Student: Which surface does this antibody Fv cover on its target, a DUF4399 domain-containing protein from Nitrospirota?
Target: MHVMGRIGFMGLGIALSGALAGAPVFAEDKSADKPPIEDGSKIMITSPKDGEEVDDSFELKYELTKGSQATHAHVYVDGQYQKGFSGELKGLSKGDHRITVKGATKDHDLVTAAHTITVEVE
Starting Fv: VH: EVQLVESGGGLVQPGGSLRLSCAASGFPVYKYAMHWVRQAPGKGLEWVASIDLFASLIYYADSVKGRFTISADTSKNTAYLQMNSLRAEDTAVYYCARGGEGYSSAHGYHFEYWGQGTLVTVSS VL: DIQMTQSPSSLSASVGDRVTITCRASQDIRYYLAWYQQKPGKAPKLLIYSTDKLQSGVPSRFSGSRSGTDFTLTISSLQPEDFATYYCQQSDSNGSMWTFGQGTKVEIK

Predicted structure:
């Protein structure tokens, strides 16, 4: 959702790679082909902040509080699964982009826990 | 083939309630933003509410906040609009719409597929 | 709240005419604007999104453009099936509202 206002705030400088926190998987878009599982997990994107202006390459950090089934997270930009995500998003065109981090089970099924921010790429 | 079928419209008195349904086929509601847009008789279009289950986002127009609740049931592949405390100015055809591909701020939130609409009349 | 002002409210034109419809946003919405066509008794149909991107299946005689906060829908050669009401819609993330213009009715002369 790009209804969030622009916030001219750069990241905090403490970088926790999302790939290291949510271990990259080679699960394809097929994980989004099933209804998500409600498992009590929670996701919080910690950097960038919602509405932040960013470069076309930036680090994405998030925290997964595991519920009963989630083991890691999947990252989506504008609805596109970021296969092989290793902590940095690159090559985004100028303008607003939606970044969603969504919890996943060991079998790569999605859980309902998600957090979405909008960033403005310069 | 993407199809959206609204139901649940009808005649209701001020202060009453209705629940609109939007049965979706050809896509799963848990992967796409779903929207309600209304059109009063002889008037233009007004966005009402949106839900994106995938992204965990819900939004309401100011005119309906606190009175309307949007929701979706993935097992029935159906979105809903619960309308409470109805007023004469809520009289309209209510359309269900699906967002476009890639819920991207780069493309904006436009309404790619629309249902046929269901009429809600609020009259004493 | 972002207001969208369409002009004209209505226009009369003949088949083959070039038609332009303008939509002005009350604040900067960048390229986040869509155009819809609606015929009486029918749901709207998406024509253009992101200012100038043509929806699949829409004839190439439809085009969109932007100058600042002014957006234009152009029909290069009006066809009989193009007589309808047209709406612009802002889709910017700067608010939680996706507001529409009040509409422009295109009628046969």
């Amino acid at each position: 959702m790009h209804v969030m206002g622009r916030i001219g705030f750069m990241g905090l400088g403490i970088a926790l790679s999302g790939a290291l926190a949510g271990a990259p998987v080679f699960a394809e878009d097929k994980s989004a082909d099933k209804p998500p599982i409600e498992d009590g997990s929670k996701i919080m994107i910690t950097s960038p902040k919602d509405g932040e202006e960013v470069d076309d390459s930036f680090e994405l950090k998030y925290e997964l509080t595991k519920g009963s089934q989630a083991t890691h997270a999947h990252v989506y930009v504008d609805g596109q699964y970021q296969k092989g995500f290793s902590g940095e998003l690159k090559g985004l065109s100028k303008g607003d982009h939606r970044i969603t981090v969504k919890g996943a089970t060991k079998d790569h099924d999605l859980v309902t826990a998600a957090h979405t921010i909008t960033v403005e790429v310069e | 083939e993407v199809q959206l079928v609204e139901s649940g419209g009808g005649l209701v008195q001020p202060g009453g309630s209705l629940r609109l349904s939007c049965a979706a086929s050809g896509f799963p509601v848990y992967k796409y933003a779903m929207h309600w847009v209304r059109q009063a008789p002889g008037k233009g279009l007004e966005w009402v509410a949106s839900i994106d289950l995938f992204a965990s986002l819900i939004y309401y127009a100011d005119s309906v906040k606190g009175r309307f609740t949007i929701s979706a049931d993935t097992s029935k592949n159906t979105a809903y609009l619960q309308m409470n405390s109805l007023r004469a100015e809520d009289t309209a055809v209510y359309y269900c719409a699906r967002g476009g591909e890639g819920y991207s701020s780069a493309h904006g939130y436009h309404f790619e597929y629309w249902g046929q609409g269901t009429l809600v009349t609020v009259s004493s | 709240d972002i207001q969208m002002t369409q002009s004209p409210s209505s226009l009369s034109a003949s088949v083959g005419d070039r038609v332009t419809i303008t939509c002005r946003a009350s604040q900067d919405i960048r390229y986040y604007l869509a155009w819809y066509q609606q015929k009486p008794g029918k749901a709207p149909k998406l024509l253009i999104y992101s200012t100038d991107k043509l929806q699949s299946g829409v004839p190439s005689r439809f085009s969109g453009s932007r100058s600042g906060t002014d957006f234009t829908l152009t029909i290069s050669s009006l066809q009989p099936e193009d007589f309808a009401t047209y709406y612009c819609q802002q889709s910017d993330s700067n608010g939680s509202m996706w507001t529409f213009g009040q509409g422009t009715k295109v009628e046969i002369k």

Tutor: It covers a strand face bearing target Y76, D96, R98, T100, K102, A114 and T116, plus the stretch from D33 to P36. Binder residues are labelled HC or LC, for heavy or light chain, and numbered sequentially along each; unlabelled residues are the target's. All structures and binding outcomes here are computed, not measured. Each variant is built on the best design so far, the reference.

Student: Does HC Y30W reduce binding to the target?

Tutor: No, it increases predicted binding. In CDR-H1, the tyrosine lies against target D33 through P36 and hydrogen-bonds to the backbone of D33 and K34. Tryptophan gives up those bonds but extends to A32, and as the pose shifts, HC F54 meets target L110. A broader ring probably suits this proline-rich patch. This becomes the reference.

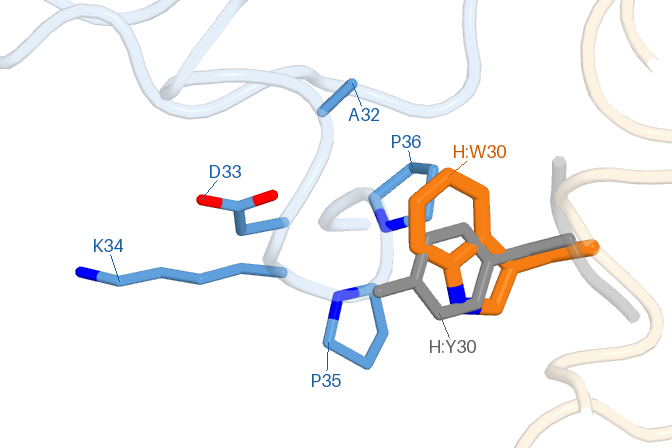
HC Y30W beside target A32 to P36, with the old side chain gray, the new one orange and target residues blue. In every panel, a dashed line is a polar contact in that particular model; the discussion ignores those that don't recur across predictions.

Student: Will HC A55L + HC Y103D + LC Y32S let the binder engage more strongly?

Tutor: No, far less strongly in the prediction. In the reference, HC A55 in CDR-H2 rests on target T116 and bonds to it through its backbone, HC Y103 in CDR-H3 leans on Q80, and LC Y32 grazes D96. The variant has no reliable placement, so its contacts are unknown. Leucine might crowd T116, or aspartate repel target D78, but neither is tested alone.

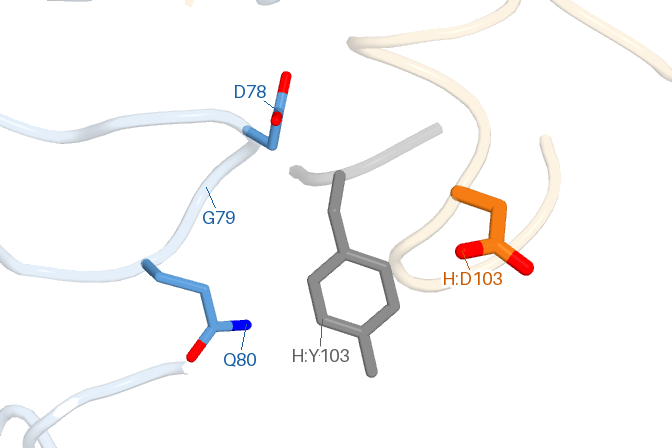
HC Y103D near target D78, G79 and Q80, with the variant overlaid on the earlier pose.

Student: Would ordering HC A55G + HC S105H give me a better binder?

Tutor: No, an equivalent one is expected, so the reference stays. Glycine keeps the backbone bond to target T116 but loses the packing, and histidine in CDR-H3 only brushes R98, where serine sat snugly. Meanwhile HC W30 gains bonds to the backbone of A32 and K34, and HC F54 trades L110 for T100. The gains and losses may cancel.

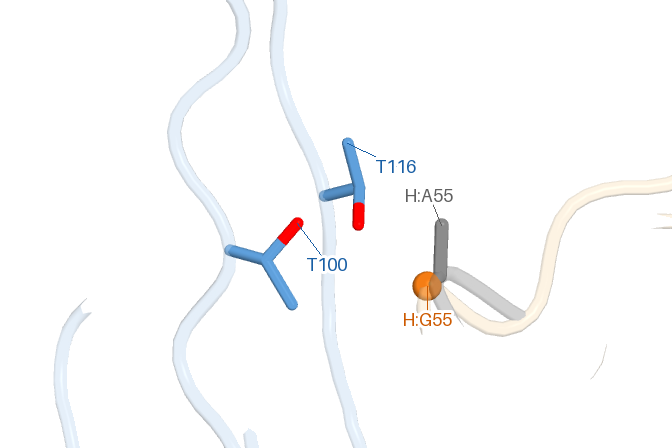
HC A55G with target T100 and T116.

Student: Does HC A106I reduce binding?

Tutor: No, predicted binding holds. This CDR-H3 alanine sits against target D78, whereas isoleucine hardly reaches it in the shifted pose. The extra hydrocarbon seems to find little to cover here, and it is not kept.

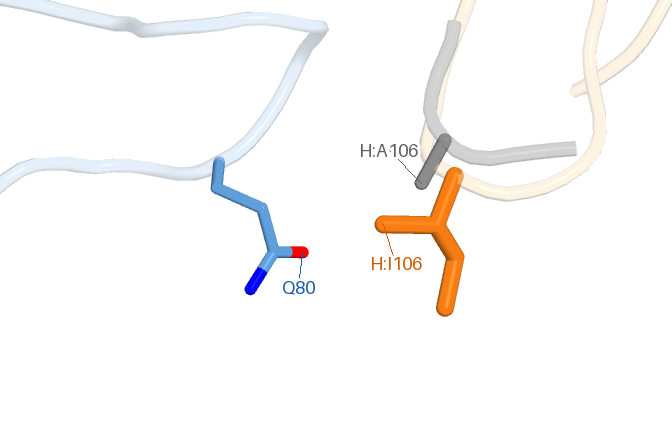
HC A106I near target Q80, with the old binder overlaid on the new pose.

Student: Will LC R30A + LC S93D + LC N94R make it engage more strongly?

Tutor: No, less strongly, as modelled. Alanine removes the CDR-L1 salt bridge to target D96. In CDR-L3, aspartate swaps a backbone hydrogen bond to R98 for a salt bridge, and arginine turns a hydrogen bond to D96 into another. The pose moves, bringing HC Y103 onto G79. The new charge pairs may not repay the lost one, since exposed charges are already well satisfied by water.

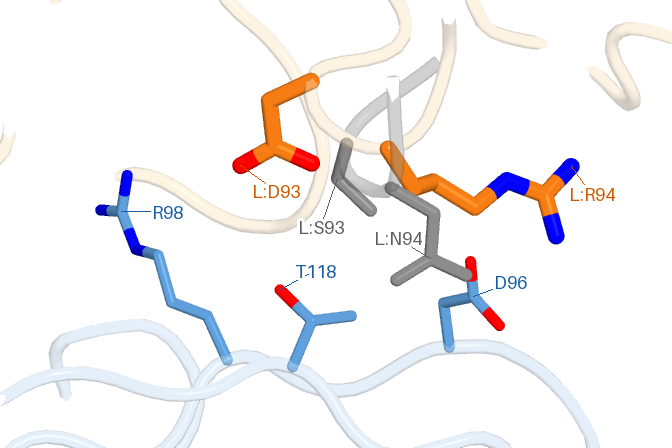
LC S93D + LC N94R with target D96, R98 and T118.

Student: Would HC L57M + LC R30G be a better binder to order?

Tutor: No, it is predicted to be worse. Methionine in CDR-H2 covers target R98 and T116 as leucine does, while glycine loses the bridge to D96. Again the pose shifts and HC Y103 reaches G79. Both variants lacking LC R30 decline, which suggests that its bridge helps, though each has other mutations.

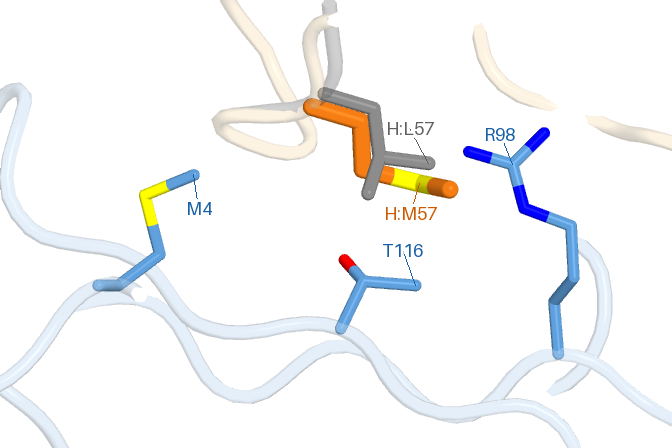
HC L57M with target M4, R98 and T116.

Student: Does HC G102P + HC A106I + HC Y109N reduce binding?

Tutor: Yes, it reduces predicted binding. All three lie in CDR-H3. Proline, like glycine, only skims target D78 and G79, isoleucine loses the alanine's contact with D78, and asparagine gives up the tyrosine's packing and hydrogen bond with R98. The binder shifts, and LC N94 releases D96. Either a stiffer loop or the lost grip on R98 could be responsible.

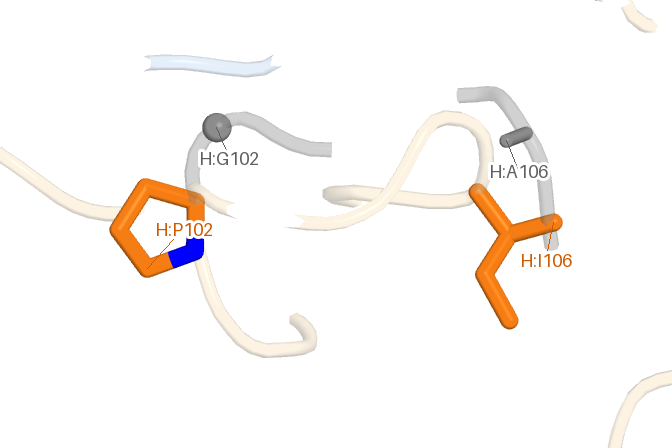
HC G102P + HC A106I, with the old binder overlaid on the new pose and no target residue near enough to draw.

Student: Will LC S93R let it engage more strongly?

Tutor: No, about as strongly, by the prediction. The serine's backbone bond to target R98 gives way to arginine salt bridges with D96 and E120. In the altered pose, HC K31 bonds to the A32 backbone and LC D92 leaves the like-charged D96, but LC N94 loses its bond to D96. It looks like an even trade, and the reference stands.

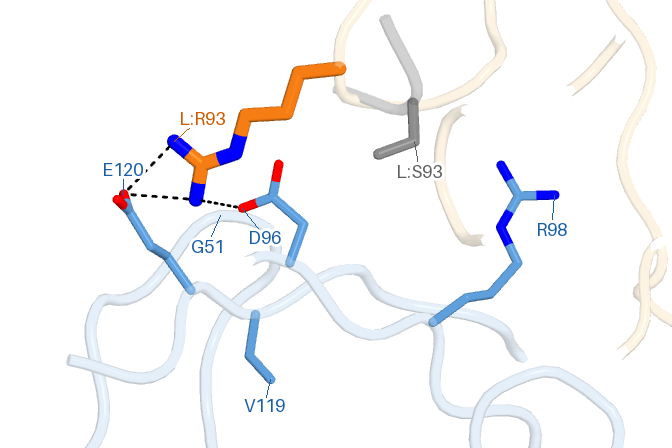
LC S93R with target D96, R98 and E120.

Student: Would ordering HC Y103W get me a better binder?

Tutor: No, the computed result is equivalent. Tyrosine rests on target Q80, and tryptophan settles against F26 and G79 in a different pose. The larger ring apparently just exchanges one resting place for another, so it is not adopted.

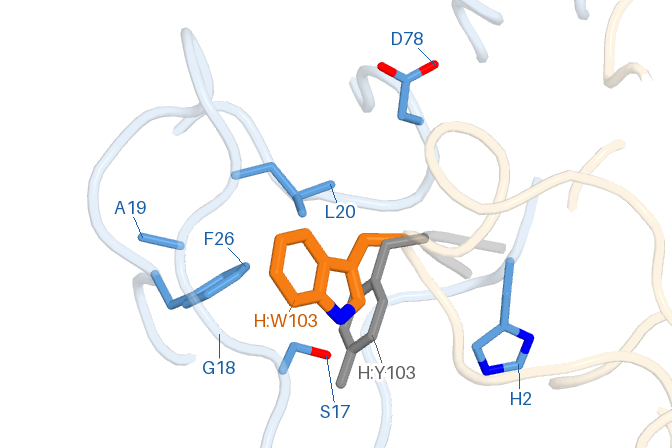
HC Y103W near target F26 and D78, with the old binder overlaid on the new pose.

Student: Does HC Y103G + HC S104G reduce binding?

Tutor: No, it greatly increases predicted binding. The ring's contact with target Q80 goes, and HC G103 forms a backbone-to-backbone hydrogen bond with G79. HC G104 bonds through its backbone to R98, where serine had no lasting contact. As the binder resettles, LC S93 moves against D96 and loses its bond to R98, LC N94 releases D96, and HC F54 leaves L110. Glycines probably let CDR-H3 bend close enough to use its main chain. The pair shares the credit and enters the reference.

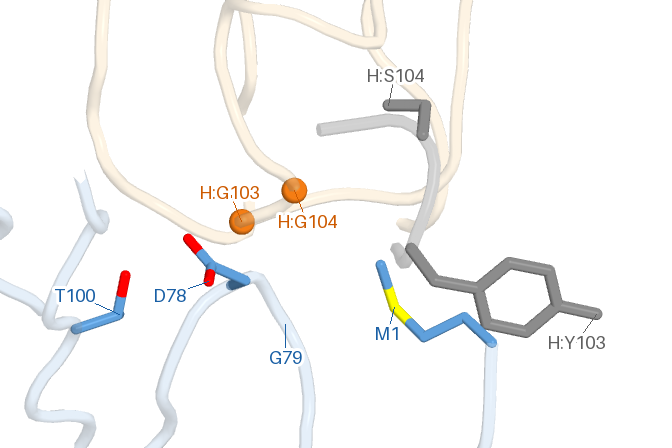
HC Y103G + HC S104G near target D78, G79 and T100, with the old binder overlaid on the new pose.

Student: Will HC G102P alone make that design engage more strongly?

Tutor: No, less strongly in the model. The glycine only grazes target G79, yet with proline the pose shifts, neighbouring HC G103 loses its bond to G79, and LC S93 leaves D96. Proline restricts the backbone, so it likely disfavors the loop shape needed here. That could also explain the earlier variant containing it.

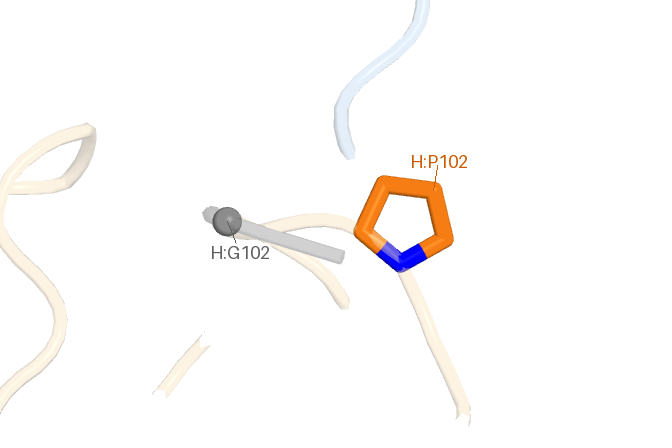
HC G102P, with the old binder overlaid on the new pose and no target residue within drawing range.

Student: Would ordering HC W30Y + HC L57E give me a better binder?

Tutor: No, a far worse one is predicted. Tyrosine still covers target K34 to P36, and bonds to the D33 backbone instead of packing there. Glutamate keeps the leucine's contact with T116 but replaces its packing on R98 with a salt bridge. HC Y59 loses its bond to R98 and LC S93 its packing on D96, while HC F54 gains T100. Tyrosine already compares poorly with tryptophan, and burying a carboxylate may add to the cost.

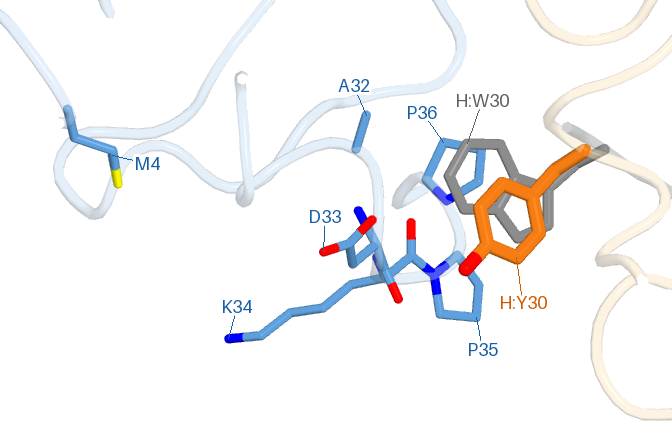
HC W30Y with target A32 to P36.

Student: Does HC A106I + HC Y109N + LC D92Y reduce binding?

Tutor: No, predicted binding rises, making this the reference. Isoleucine now lies against target R98, where alanine had no stable contact. Asparagine gives up the tyrosine's bond to R98, neither residue at LC 92 holds the target, and LC S93 leaves D96 as the pose shifts. The glycine-rich loop may position isoleucine usefully, unlike the earlier loop, and removing an acid near D96 may help. No mutation can be credited alone.

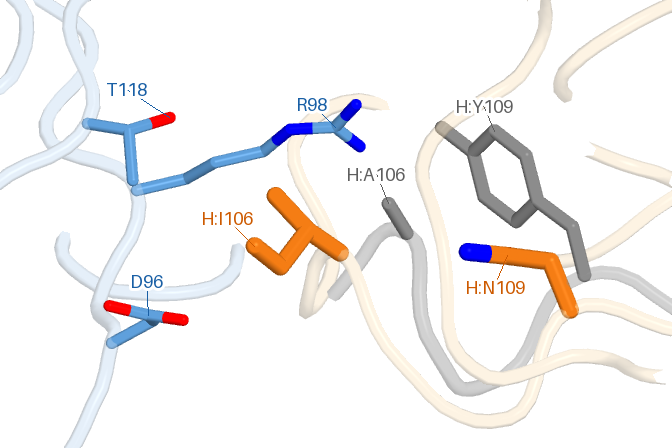
HC A106I + HC Y109N near target D96, R98 and T118, with the old binder overlaid on the new pose.

Student: Will HC L57E + HC I58T + HC G103Y let it engage more strongly?

Tutor: No, far less strongly, as computed. Glutamate again trades packing on target R98 for a salt bridge, and HC 58 has no persistent contact either way. Tyrosine loses the backbone bond to G79 and lies against A32, while the shifted pose returns HC F54 to L110. The lost bond and the glutamate are both plausible causes.

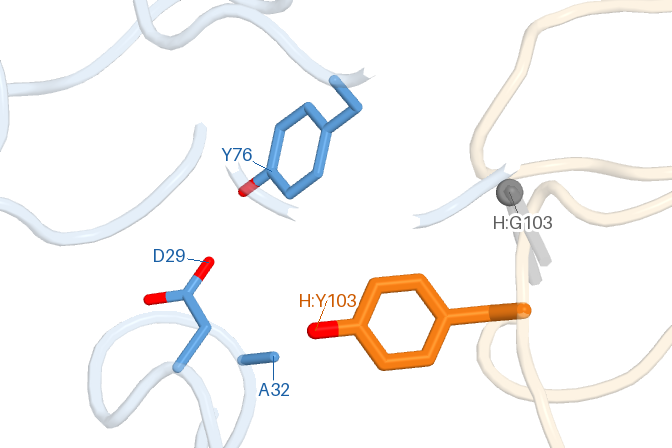
HC G103Y near target D29, A32 and Y76, with the old binder overlaid on the new pose.

Student: Would HC W30Y + HC G103Y + HC I106A be a better binder to order?

Tutor: No, the prediction is far worse. HC Y30 bonds to the target D33 backbone but no longer covers A32. HC Y103 rests on A32 and G79 without the glycine's bond. Alanine contacts D78, D96 and H97 as well as the R98 that isoleucine covers, yet the pose changes and both HC Y59 and HC G104 lose their bonds to R98. The added contacts seem a poor substitute.

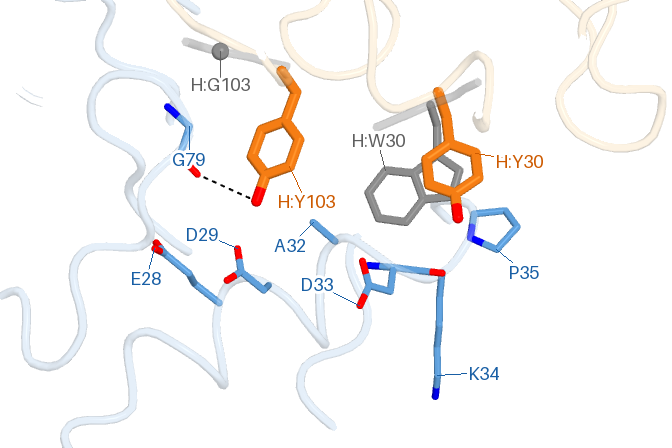
HC W30Y + HC G103Y with target E28, D29, A32 to P35 and G79.

Student: Which design is best overall?

Tutor: The one carrying HC Y30W + HC Y103G + HC S104G + HC A106I + HC Y109N + LC D92Y. It is predicted to bind far better than the start, with a confidently modelled interface.
Final Fv: VH: EVQLVESGGGLVQPGGSLRLSCAASGFPVWKYAMHWVRQAPGKGLEWVASIDLFASLIYYADSVKGRFTISADTSKNTAYLQMNSLRAEDTAVYYCARGGEGGGSIHGNHFEYWGQGTLVTVSS VL: DIQMTQSPSSLSASVGDRVTITCRASQDIRYYLAWYQQKPGKAPKLLIYSTDKLQSGVPSRFSGSRSGTDFTLTISSLQPEDFATYYCQQSYSNGSMWTFGQGTKVEIK

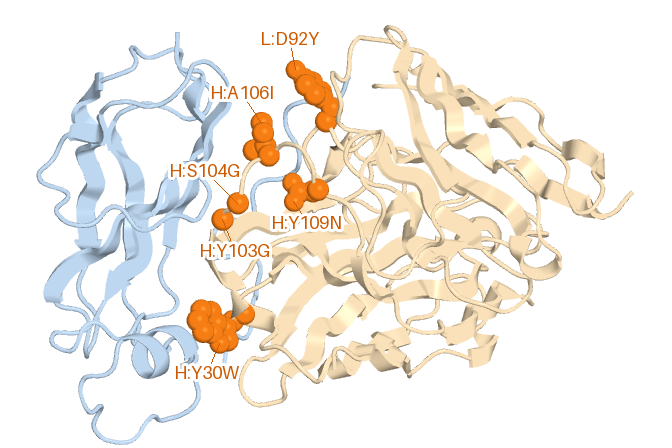
The final complex, with the target pale blue, the binder pale orange and side chains that differ from the start as orange spheres.

Student: What does this target want from a binder?

Tutor: The predictions favor a broad aromatic at HC 30 over target A32 and K34 to P36, with positive HC K31 pairing with D33. In CDR-H2, aromatic HC F54 covers Y76 and K102, while small HC A55 and HC S56 bond to T116 and A114.

Target R98 is the hub, with hydrophobic HC L57 and HC I106 against it and HC Y59 and HC G104 hydrogen-bonding to it. Glycines at HC 102 to 104 appear to supply the flexibility for that backbone contact and for HC G103 to reach G79, while polar HC H107 bonds to D96.

The predictions disfavor proline at HC 102 and a return to tyrosine at HC 30 or HC 103. On evidence from combined mutations only, they also argue against glutamate at HC 57 and against removing LC R30, although its bridge is not among the final contacts. None of the variants that add a salt bridge improves predicted binding.